User: How can a small helical binder cover a site that mixes greasy helix surfaces, exposed strand backbone and charged side chains? The target is a putative DNA-binding protein from Sagittula stellata, possibly just one domain.

Target: MTLNDLEARSGVSRATLSRIEKAEASPTAETLGKLATAFAVPISRLIAPLDDVFVPLISGDMQTVWTDEEAGFTRRVVSPRTGTLSFEVIEGTLRPSARISYDSPSVAGQEHHLVLLDGRLRLTVGEDVHDLRPKDCLRYALYGATLFEAGGDGARYFLCIR

Starting 64-residue minibinder: SEEEKRFQRIQAEIYEKGEKGGTAKDYKELEAEIEELAKSDDAEIRILAALLMELLKKMFPPYQ

Backbone model:
């Protein structure tokens, strides 16, 4: 089946389908509905509403954990953005002497408030280098590269993201 | 239909592995499987692969 065939079946323009295929645009709810009707494979789980029922108390065992063993980094989602709340809070943990670099943020201009809880952390934001000790807070709007460098005892921090 | 079955298996695995936050290894493996689906001659499968990539990034923190 070609993009032309899918256009005819779904009513979604060939140009829109091409942008979706190339990750140049995210489909709207209307577009997803048309595709769900046209596809032979059910896509309800791909377009299911986020069943993020607002829960004011999030127990520790409900918090998702991302692990990058090669980098020596663990990221725990303490408080996700749900409902009308606009902040995300994560706990980052770095093994001794771990280094992680990022070329750019996922969303340009994110507001970051990072509080070091334990260990030592050198954080480079663009060209500016900051050495943090426990209880220090570094705040910045993120547009470019960052580098996280844990000291010899590692580092543990909270990061509030908006 | 083998691609359709592959799509359904990848979708289920994204939910299973991402439920607890996932790992960088799982992300890279799932990403590679989705990229193989994206090479399909079938436009439906290519669009499904693009939708799977969006799901993967939503269920796993992306990162580099």
């Amino acid at each position: 089946m070609t993009l032309n065939d899918l256009e005819a079946r779904s009513g979604v323009s060939r140009a829109t389908l091409s942008r979706i295929e190339k990750a140049e645009a995210s489909p709207t709810a209307e577009t997803l509905g048309k595709l769900a009707t046209a596809f032979a494979v059910p896509i309800s789980r791909l377009i299911a509403p986020l069943d993020d029922v607002f829960v004011p108390l999030i127990s520790g065992d409900m918090q998702t954990v991302w692990t990058d063993e090669e980098a020596g980094f663990t990221r725990r989602v303490v408080s996700p953005r749900t409902g009308t709340l606009s902040f995300e809070v994560i706990e980052g943990t770095l093994r001794p002497s771990a280094r992680i670099s990022y070329d750019s943020p996922s969303v340009a201009g994110q507001e970051h408030h990072l509080v070091l809880l334990d260990g030592r952390l050198r954080l480079t934001v663009g060209e500016d280098v900051h050495d943090l000790r426990p209880k220090d807070c570094l705040r910045y709007a993120l547009y470019g590269a960052t580098l996280f460098e844990a000291g010899g005892d590692g580092a543990r921090y909270f990061l509030c993201i908006r | 239909s083998e691609e359709e079955k592959r799509f359904q298996r990848i979708q289920a695995e994204i939910y299973e592995k991402g439920e607890k936050g996932g790992t960088a290894k799982d992300y890279k493996e799932l990403e590679a499987e989705i990229e193989e689906l994206a090479k399909s001659d079938d436009a439906e499968i290519r669009i499904l692969a693009a939708l799977l990539m969006e799901l993967l990034k939503k269920m796993f923190p992306p990162y580099q």

Expert: It has to bury nonpolar surface while finding partners for the polar groups it covers. All structures and binding effects here are predicted, not measured. Each step is compared with the parent, the best design so far.

User: Binder Phe60, in helix 3, rests against target Trp66. Does Phe60Val compromise binding?

Expert: No, it is predicted to roughly match the parent, which stays. Valine still reaches Trp66, so an aromatic ring seems dispensable here.

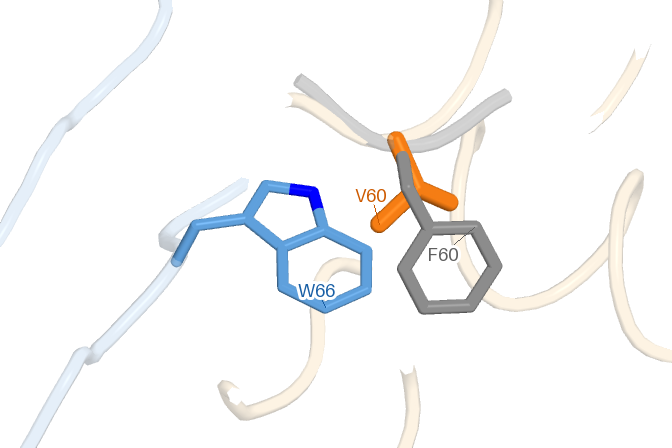
Phe60Val beside target Trp66, with the old side chain gray, the new one orange and target residues blue. Only one of the repeated predictions is pictured each time, with dashes for its possible hydrogen bonds; the text follows the consensus of the predictions, so the two can differ.

User: Binder Lys20 bonds backbone to backbone with target Val65, Thr23 touches target Thr67, Glu44 hydrogen-bonds to the target's Ala40 and Val41 backbone, and Arg46 pairs with target Glu21. Is the variant with Lys20Val, Thr23Asn, Glu44Met and Arg46Val worse?

Expert: Yes, it is predicted to be worse. Both loop positions disengage, while Met44 and Val46 keep only packing. The missing polar bonds may explain the loss.

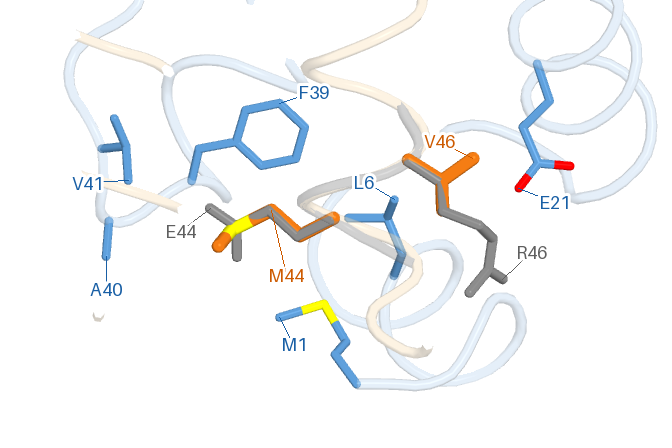
Glu44Met and Arg46Val near target Glu21, Phe39, Ala40 and Val41, with the old binder overlaid on the new pose.

User: Binder Glu4, Gln11 and Ala24 touch target Val41, Leu46 and Trp66 respectively, and Ile47 nestles among target Leu6, Leu17, Ile20 and Phe39. Do Glu4Phe, Gln11Glu, Ala24His and Ile47Lys improve or spoil binding?

Expert: They spoil it badly in the prediction, leaving no reliable pose. Burying lysine's charge in that greasy pocket is a plausible cause, though it isn't isolated.

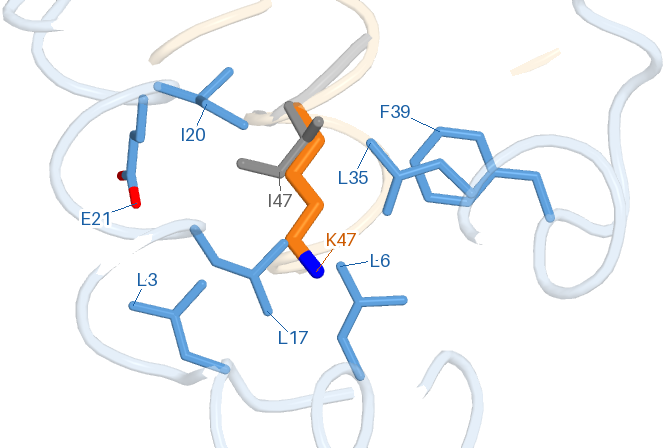
Ile47Lys among target Leu6, Leu17, Ile20 and Phe39, laid onto the parent's pose.

User: Pro61, in the binder's tail, leans on target Trp66. Does Pro61Arg compromise binding?

Expert: No, it is a predicted improvement and becomes the parent. Arg61 forms a salt bridge with target Glu88 and a backbone hydrogen bond to target Arg75, apparently outweighing repulsion between the arginines. Binder Pro62 takes over against Trp66.

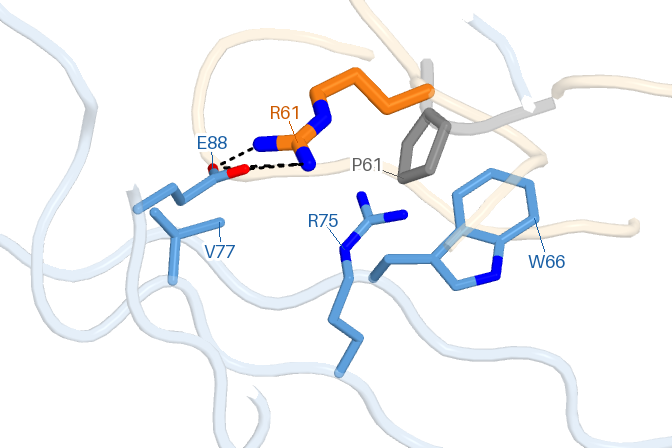
Pro61Arg with target Trp66, Arg75 and Glu88.

User: Ala24, in binder helix 2, sits against target Trp66 and Asp68. Binder Asp41 and Asp42 graze target Met1, and Lys58 has no lasting partner. Is the variant with Ala24Ile, Asp41Val, Asp42Trp and Lys58Ala worse?

Expert: Yes, far worse by prediction. Trp42 settles against Met1, but binder Ile24 and Tyr27 both lose Trp66. The branched isoleucine may be too bulky there.

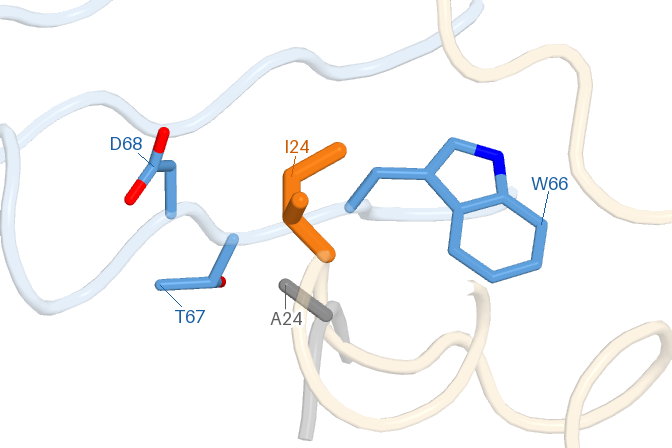
Ala24Ile beside target Trp66, Thr67 and Asp68.

User: Binder Glu44 and Arg46 pair with target Arg9 and Glu21, while Pro62 and Tyr63 touch target Trp66 and Ser106. Do Glu44Asp, Arg46Gln, Pro62Lys and Tyr63Phe help or harm?

Expert: They do great predicted harm, and no dependable placement emerges. Glutamine cannot form Arg46's salt bridge, but any of these substitutions could contribute.

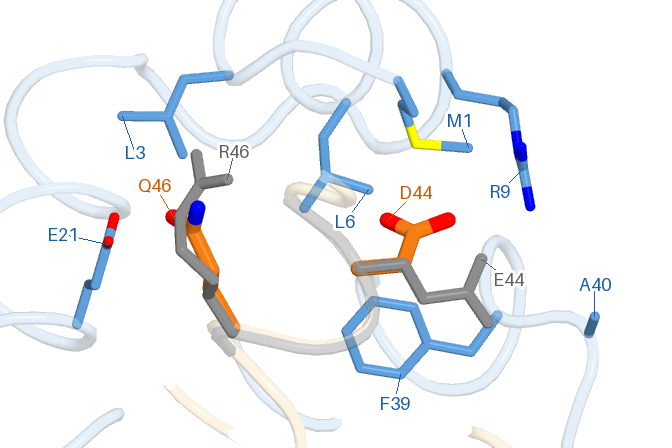
Glu44Asp and Arg46Gln near target Arg9, Glu21 and Phe39, laid onto the parent's pose.

User: Binder Ala24 also bonds backbone to backbone with target Thr67. Does Ala24Ser compromise binding?

Expert: No, the predictions are about level, so alanine stays. Serine keeps its contacts and hydrogen-bonds to target Asp68, perhaps only repaying the cost of shedding water.

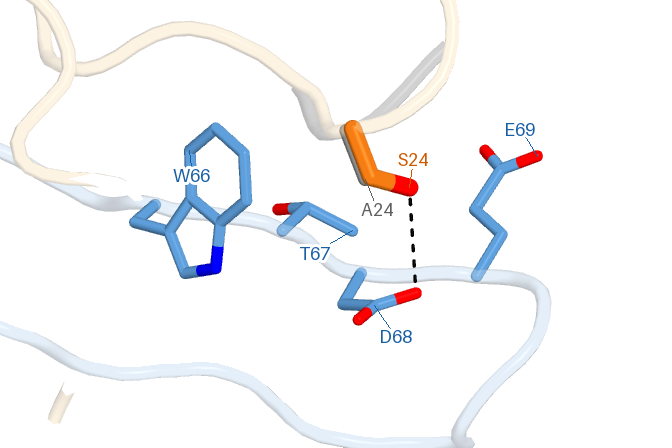
Ala24Ser with target Trp66, Thr67 and Asp68.

User: Tyr15, in binder helix 1, lies against target Arg45 and bonds to its backbone. Glu54, in helix 3, hydrogen-bonds to target Ser26. Is the variant with Tyr15His and Glu54Gln worse?

Expert: No, it is predicted to be better, and both carry forward. His15 keeps the backbone bond, Gln54 bonds to the target's Ala25 backbone, and helix 3 gains contacts with target Leu3, Ile47 and Ala48. Better seating of that helix may explain the gain.

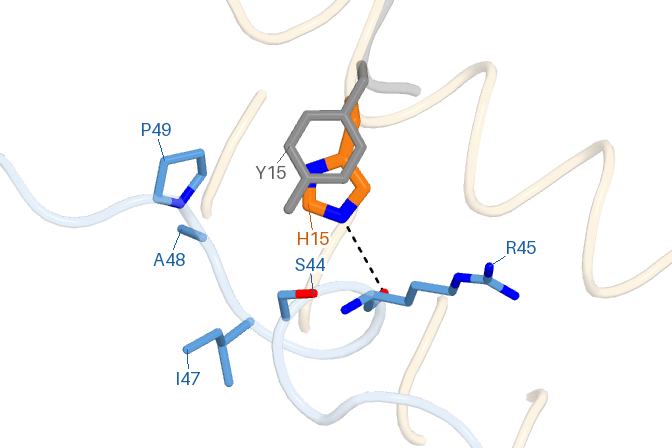
Tyr15His near target Ser44 and Arg45.

User: Binder Ala50 touches target Ile20 and Glu21, and Leu55 covers target Leu46, Ile47 and Ala48. In the tail, Pro62 meets target Trp66, and Gln64 meets target Tyr102 and Phe148. Do Ala50Pro, Leu55Met, Pro62Ala and Gln64His improve or spoil binding?

Expert: They spoil predicted binding severely. Met55 retains only Leu46, and Ala62 and His64 hardly engage. Pro50 keeps its contacts but may strain helix 3, since proline lacks a backbone hydrogen-bond donor.

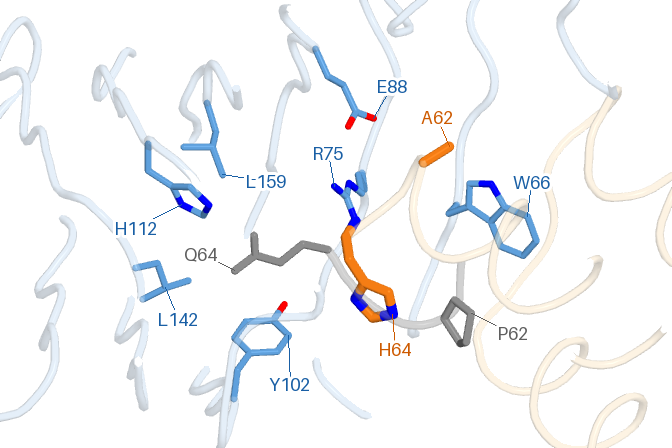
Gln64His and Pro62Ala near target Trp66, Arg75, Glu88 and Tyr102.

User: Binder Glu4 now has no steady partner. Does Glu4Tyr compromise binding?

Expert: Yes, the prediction is worse. Tyrosine reaches target Val41, but binder Gln54 and Tyr63 lose their contacts with target Ala25 and Ser106. The local contact doesn't explain those distant losses.

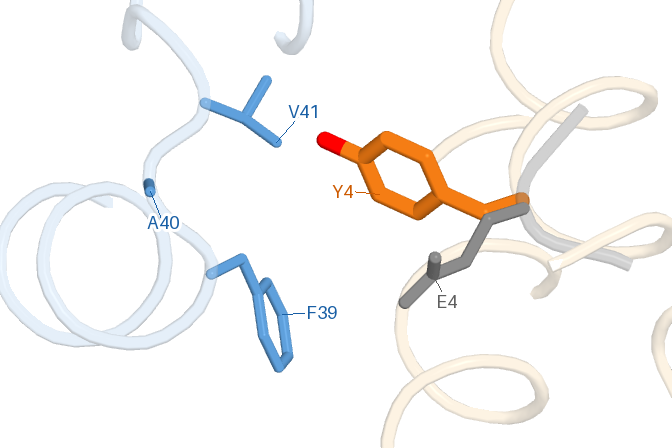
Glu4Tyr beside target Phe39, Ala40 and Val41.

User: Binder Glu19 brushes target Thr64, while Ala24, Arg46 and Leu55 still meet target Trp66, Glu21 and Leu46. Is the variant with Glu19Ser, Ala24Tyr, Arg46Gly and Leu55Ile worse?

Expert: Yes, much worse as modelled. Ile55 preserves leucine's contacts, but Tyr24 loses Trp66, and Gly46 gives up the salt bridge and may loosen the helix. Those losses are the likelier causes.

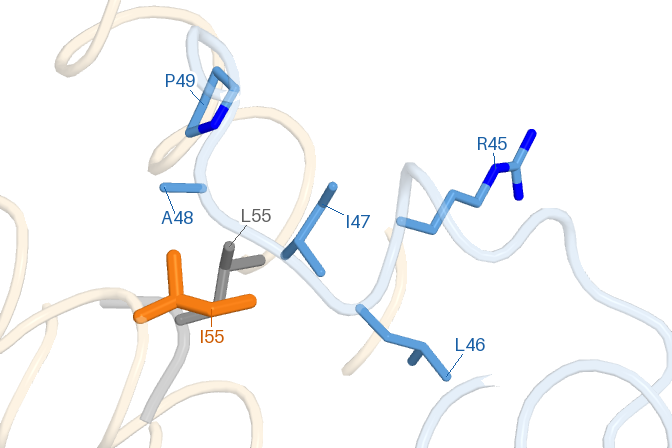
Leu55Ile against target Leu46, Ile47 and Ala48.

User: In this parent, binder Ala24 still lies against target Trp66 and Asp68. Does Ala24Ser help or harm now?

Expert: It is predicted to do neither, and the parent stays. Serine bonds to Asp68 and also to the target's Glu69 backbone, so extra hydrogen bonds need not pay off.

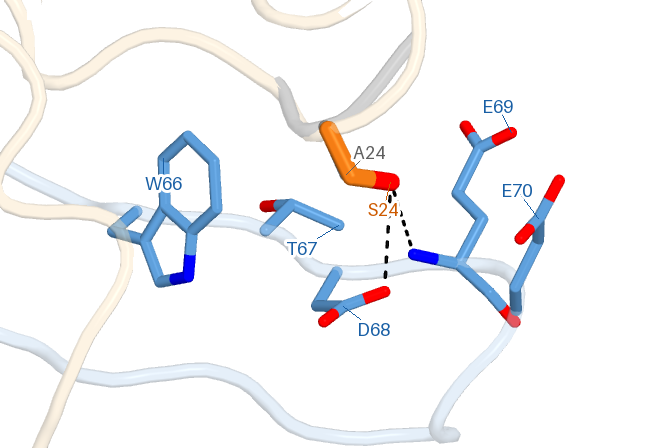
Ala24Ser with target Trp66, Asp68 and Glu69.

User: Binder Gln8 and Gln11 contact target Arg45, Ala12 has no partner, and Glu44 pairs with target Arg9. Do Gln8Leu, Gln11Ser, Ala12Asp and Glu44Asp compromise binding?

Expert: No, they improve predicted binding and form the new parent. Leu8 lies along Arg45, Ser11 bonds to its backbone, and Asp12 pairs with its charge. Asp44 keeps the Arg9 bridge. Surrounding Arg45 probably helps, though no substitution earns the credit alone.

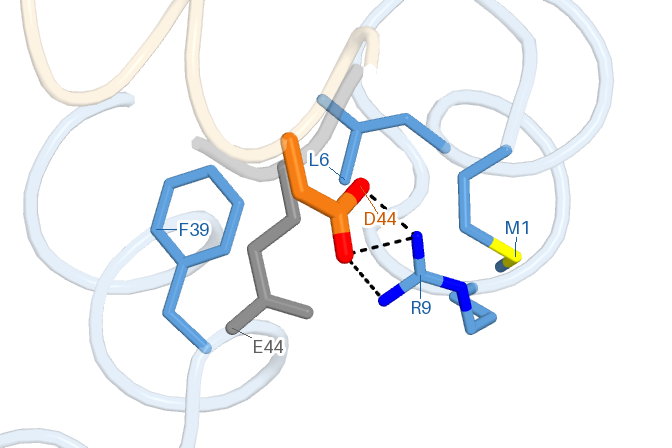
Glu44Asp with target Met1, Arg9 and Phe39.

User: Besides that Asp12 salt bridge, binder Leu51 contacts target Pro27, Leu32 and Leu46, Gln54 bonds to target Ala25, and Tyr63 touches target Tyr102 and Ser106. Is the variant with Asp12Leu, Leu51Ala, Gln54Ile and Tyr63Phe worse?

Expert: Yes, far worse in the prediction, with no trustworthy pose. Removing a charge pair while shrinking a nonpolar anchor could account for it.

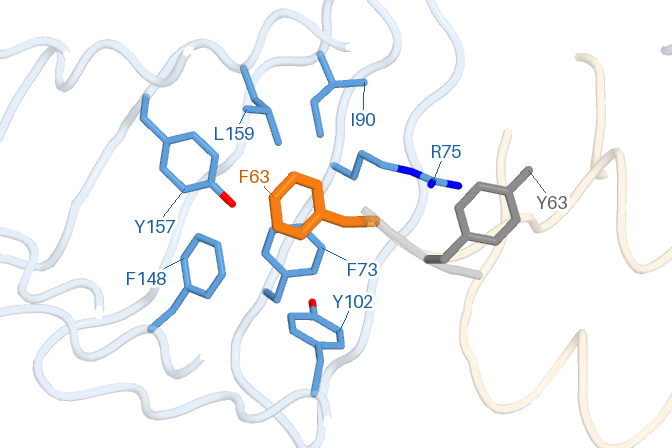
Tyr63Phe near target Arg75, Tyr102 and Phe148, laid onto the parent's pose.

User: Binder Glu4 remains unpartnered, Glu19 skims target Thr64, Ala24 touches target Trp66, and Gln54 bonds to target Ala25. Do Glu4Tyr, Glu19Lys, Ala24Ser and Gln54Ile improve or spoil binding?

Expert: Together they improve predicted binding, and all carry forward. Tyr4 meets target Val41, Ser24 bonds to target Asp68, and Ile54 rests on target Pro27, while Lys19 stays peripheral. Alone in earlier parents, Glu4Tyr scores worse and Ala24Ser about even, so the gain may come from the other substitutions or the changed context.

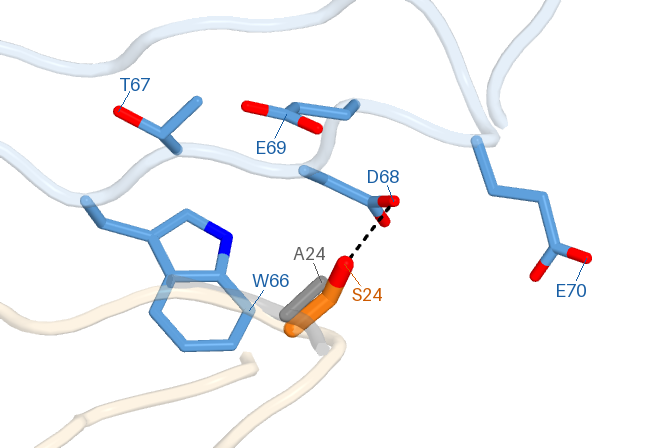
Ala24Ser beside target Trp66, Thr67 and Asp68.

User: Binder Lys19 grazes target Thr64, Leu48 touches target Phe39, Arg61 pairs with target Glu88, and Tyr63's backbone bonds to target Arg75. Do Lys19His, Leu48Ala, Arg61Leu and Tyr63Trp compromise binding?

Expert: Yes, predicted binding weakens. Ala48 still touches Phe39, but Leu61 and Trp63 make only glancing contact. Losing the tail's polar bonds is the likely reason, consistent with the earlier gain from Pro61Arg.

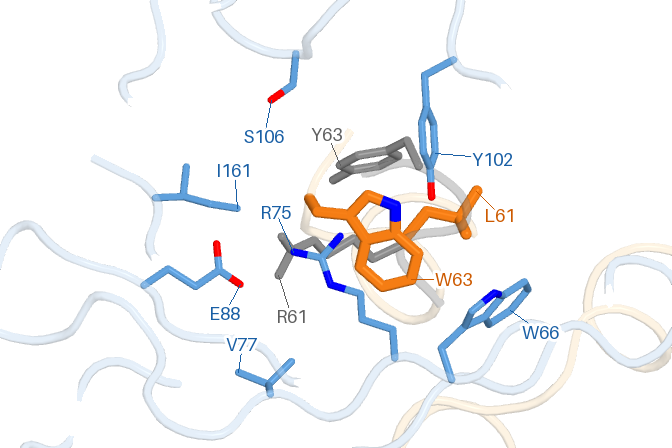
Arg61Leu and Tyr63Trp near target Trp66, Arg75, Glu88 and Ser106.

User: Which design is best overall?

Expert: It combines Pro61Arg, Tyr15His, Gln8Leu, Gln11Ser, Ala12Asp, Glu44Asp, Glu4Tyr, Glu19Lys, Ala24Ser and isoleucine at position 54. It is predicted to bind far better than the start, with a confidently modelled interface.

Final sequence: SEEYKRFLRISDEIHEKGKKGGTSKDYKELEAEIEELAKSDDADIRILAALLMILLKKMFRPYQ

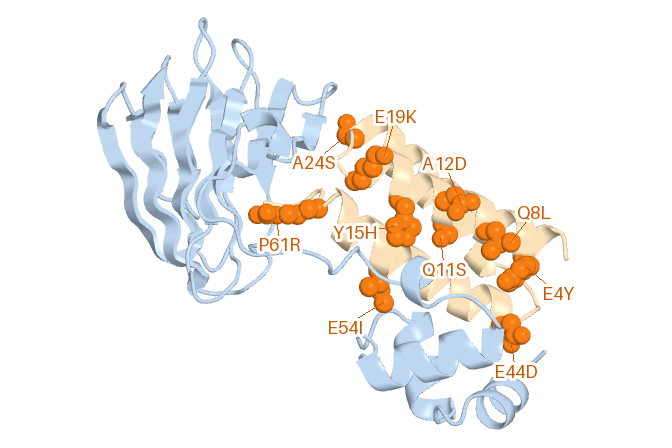
The final complex, with the target pale blue, the binder pale orange and side chains that differ from the start as orange spheres.

User: What does this target want from a binder?

Expert: The predictions favor a nonpolar face on binder helix 3, with Ile47, Leu48, Leu51, Ile54 and Leu55 covering the target's helical region. Around it they favor complementary charges: binder Asp12, an acid at 44, Arg46 and Arg61, facing target Arg45, Arg9, Glu21 and Glu88 respectively. Of these, only Arg61 has support from a single substitution.

Binder positions 20, 22 and 24 supply backbone bonds to the target strand at Val65 and Thr67. Position 24 suits a small side chain, alanine or serine, and position 60 accepts phenylalanine or valine against target Trp66.

The predictions argue against bulk at binder position 24, charge at 47, proline at 50, shrinking Leu51 and removing the salt bridges, although these warnings all come from grouped substitutions.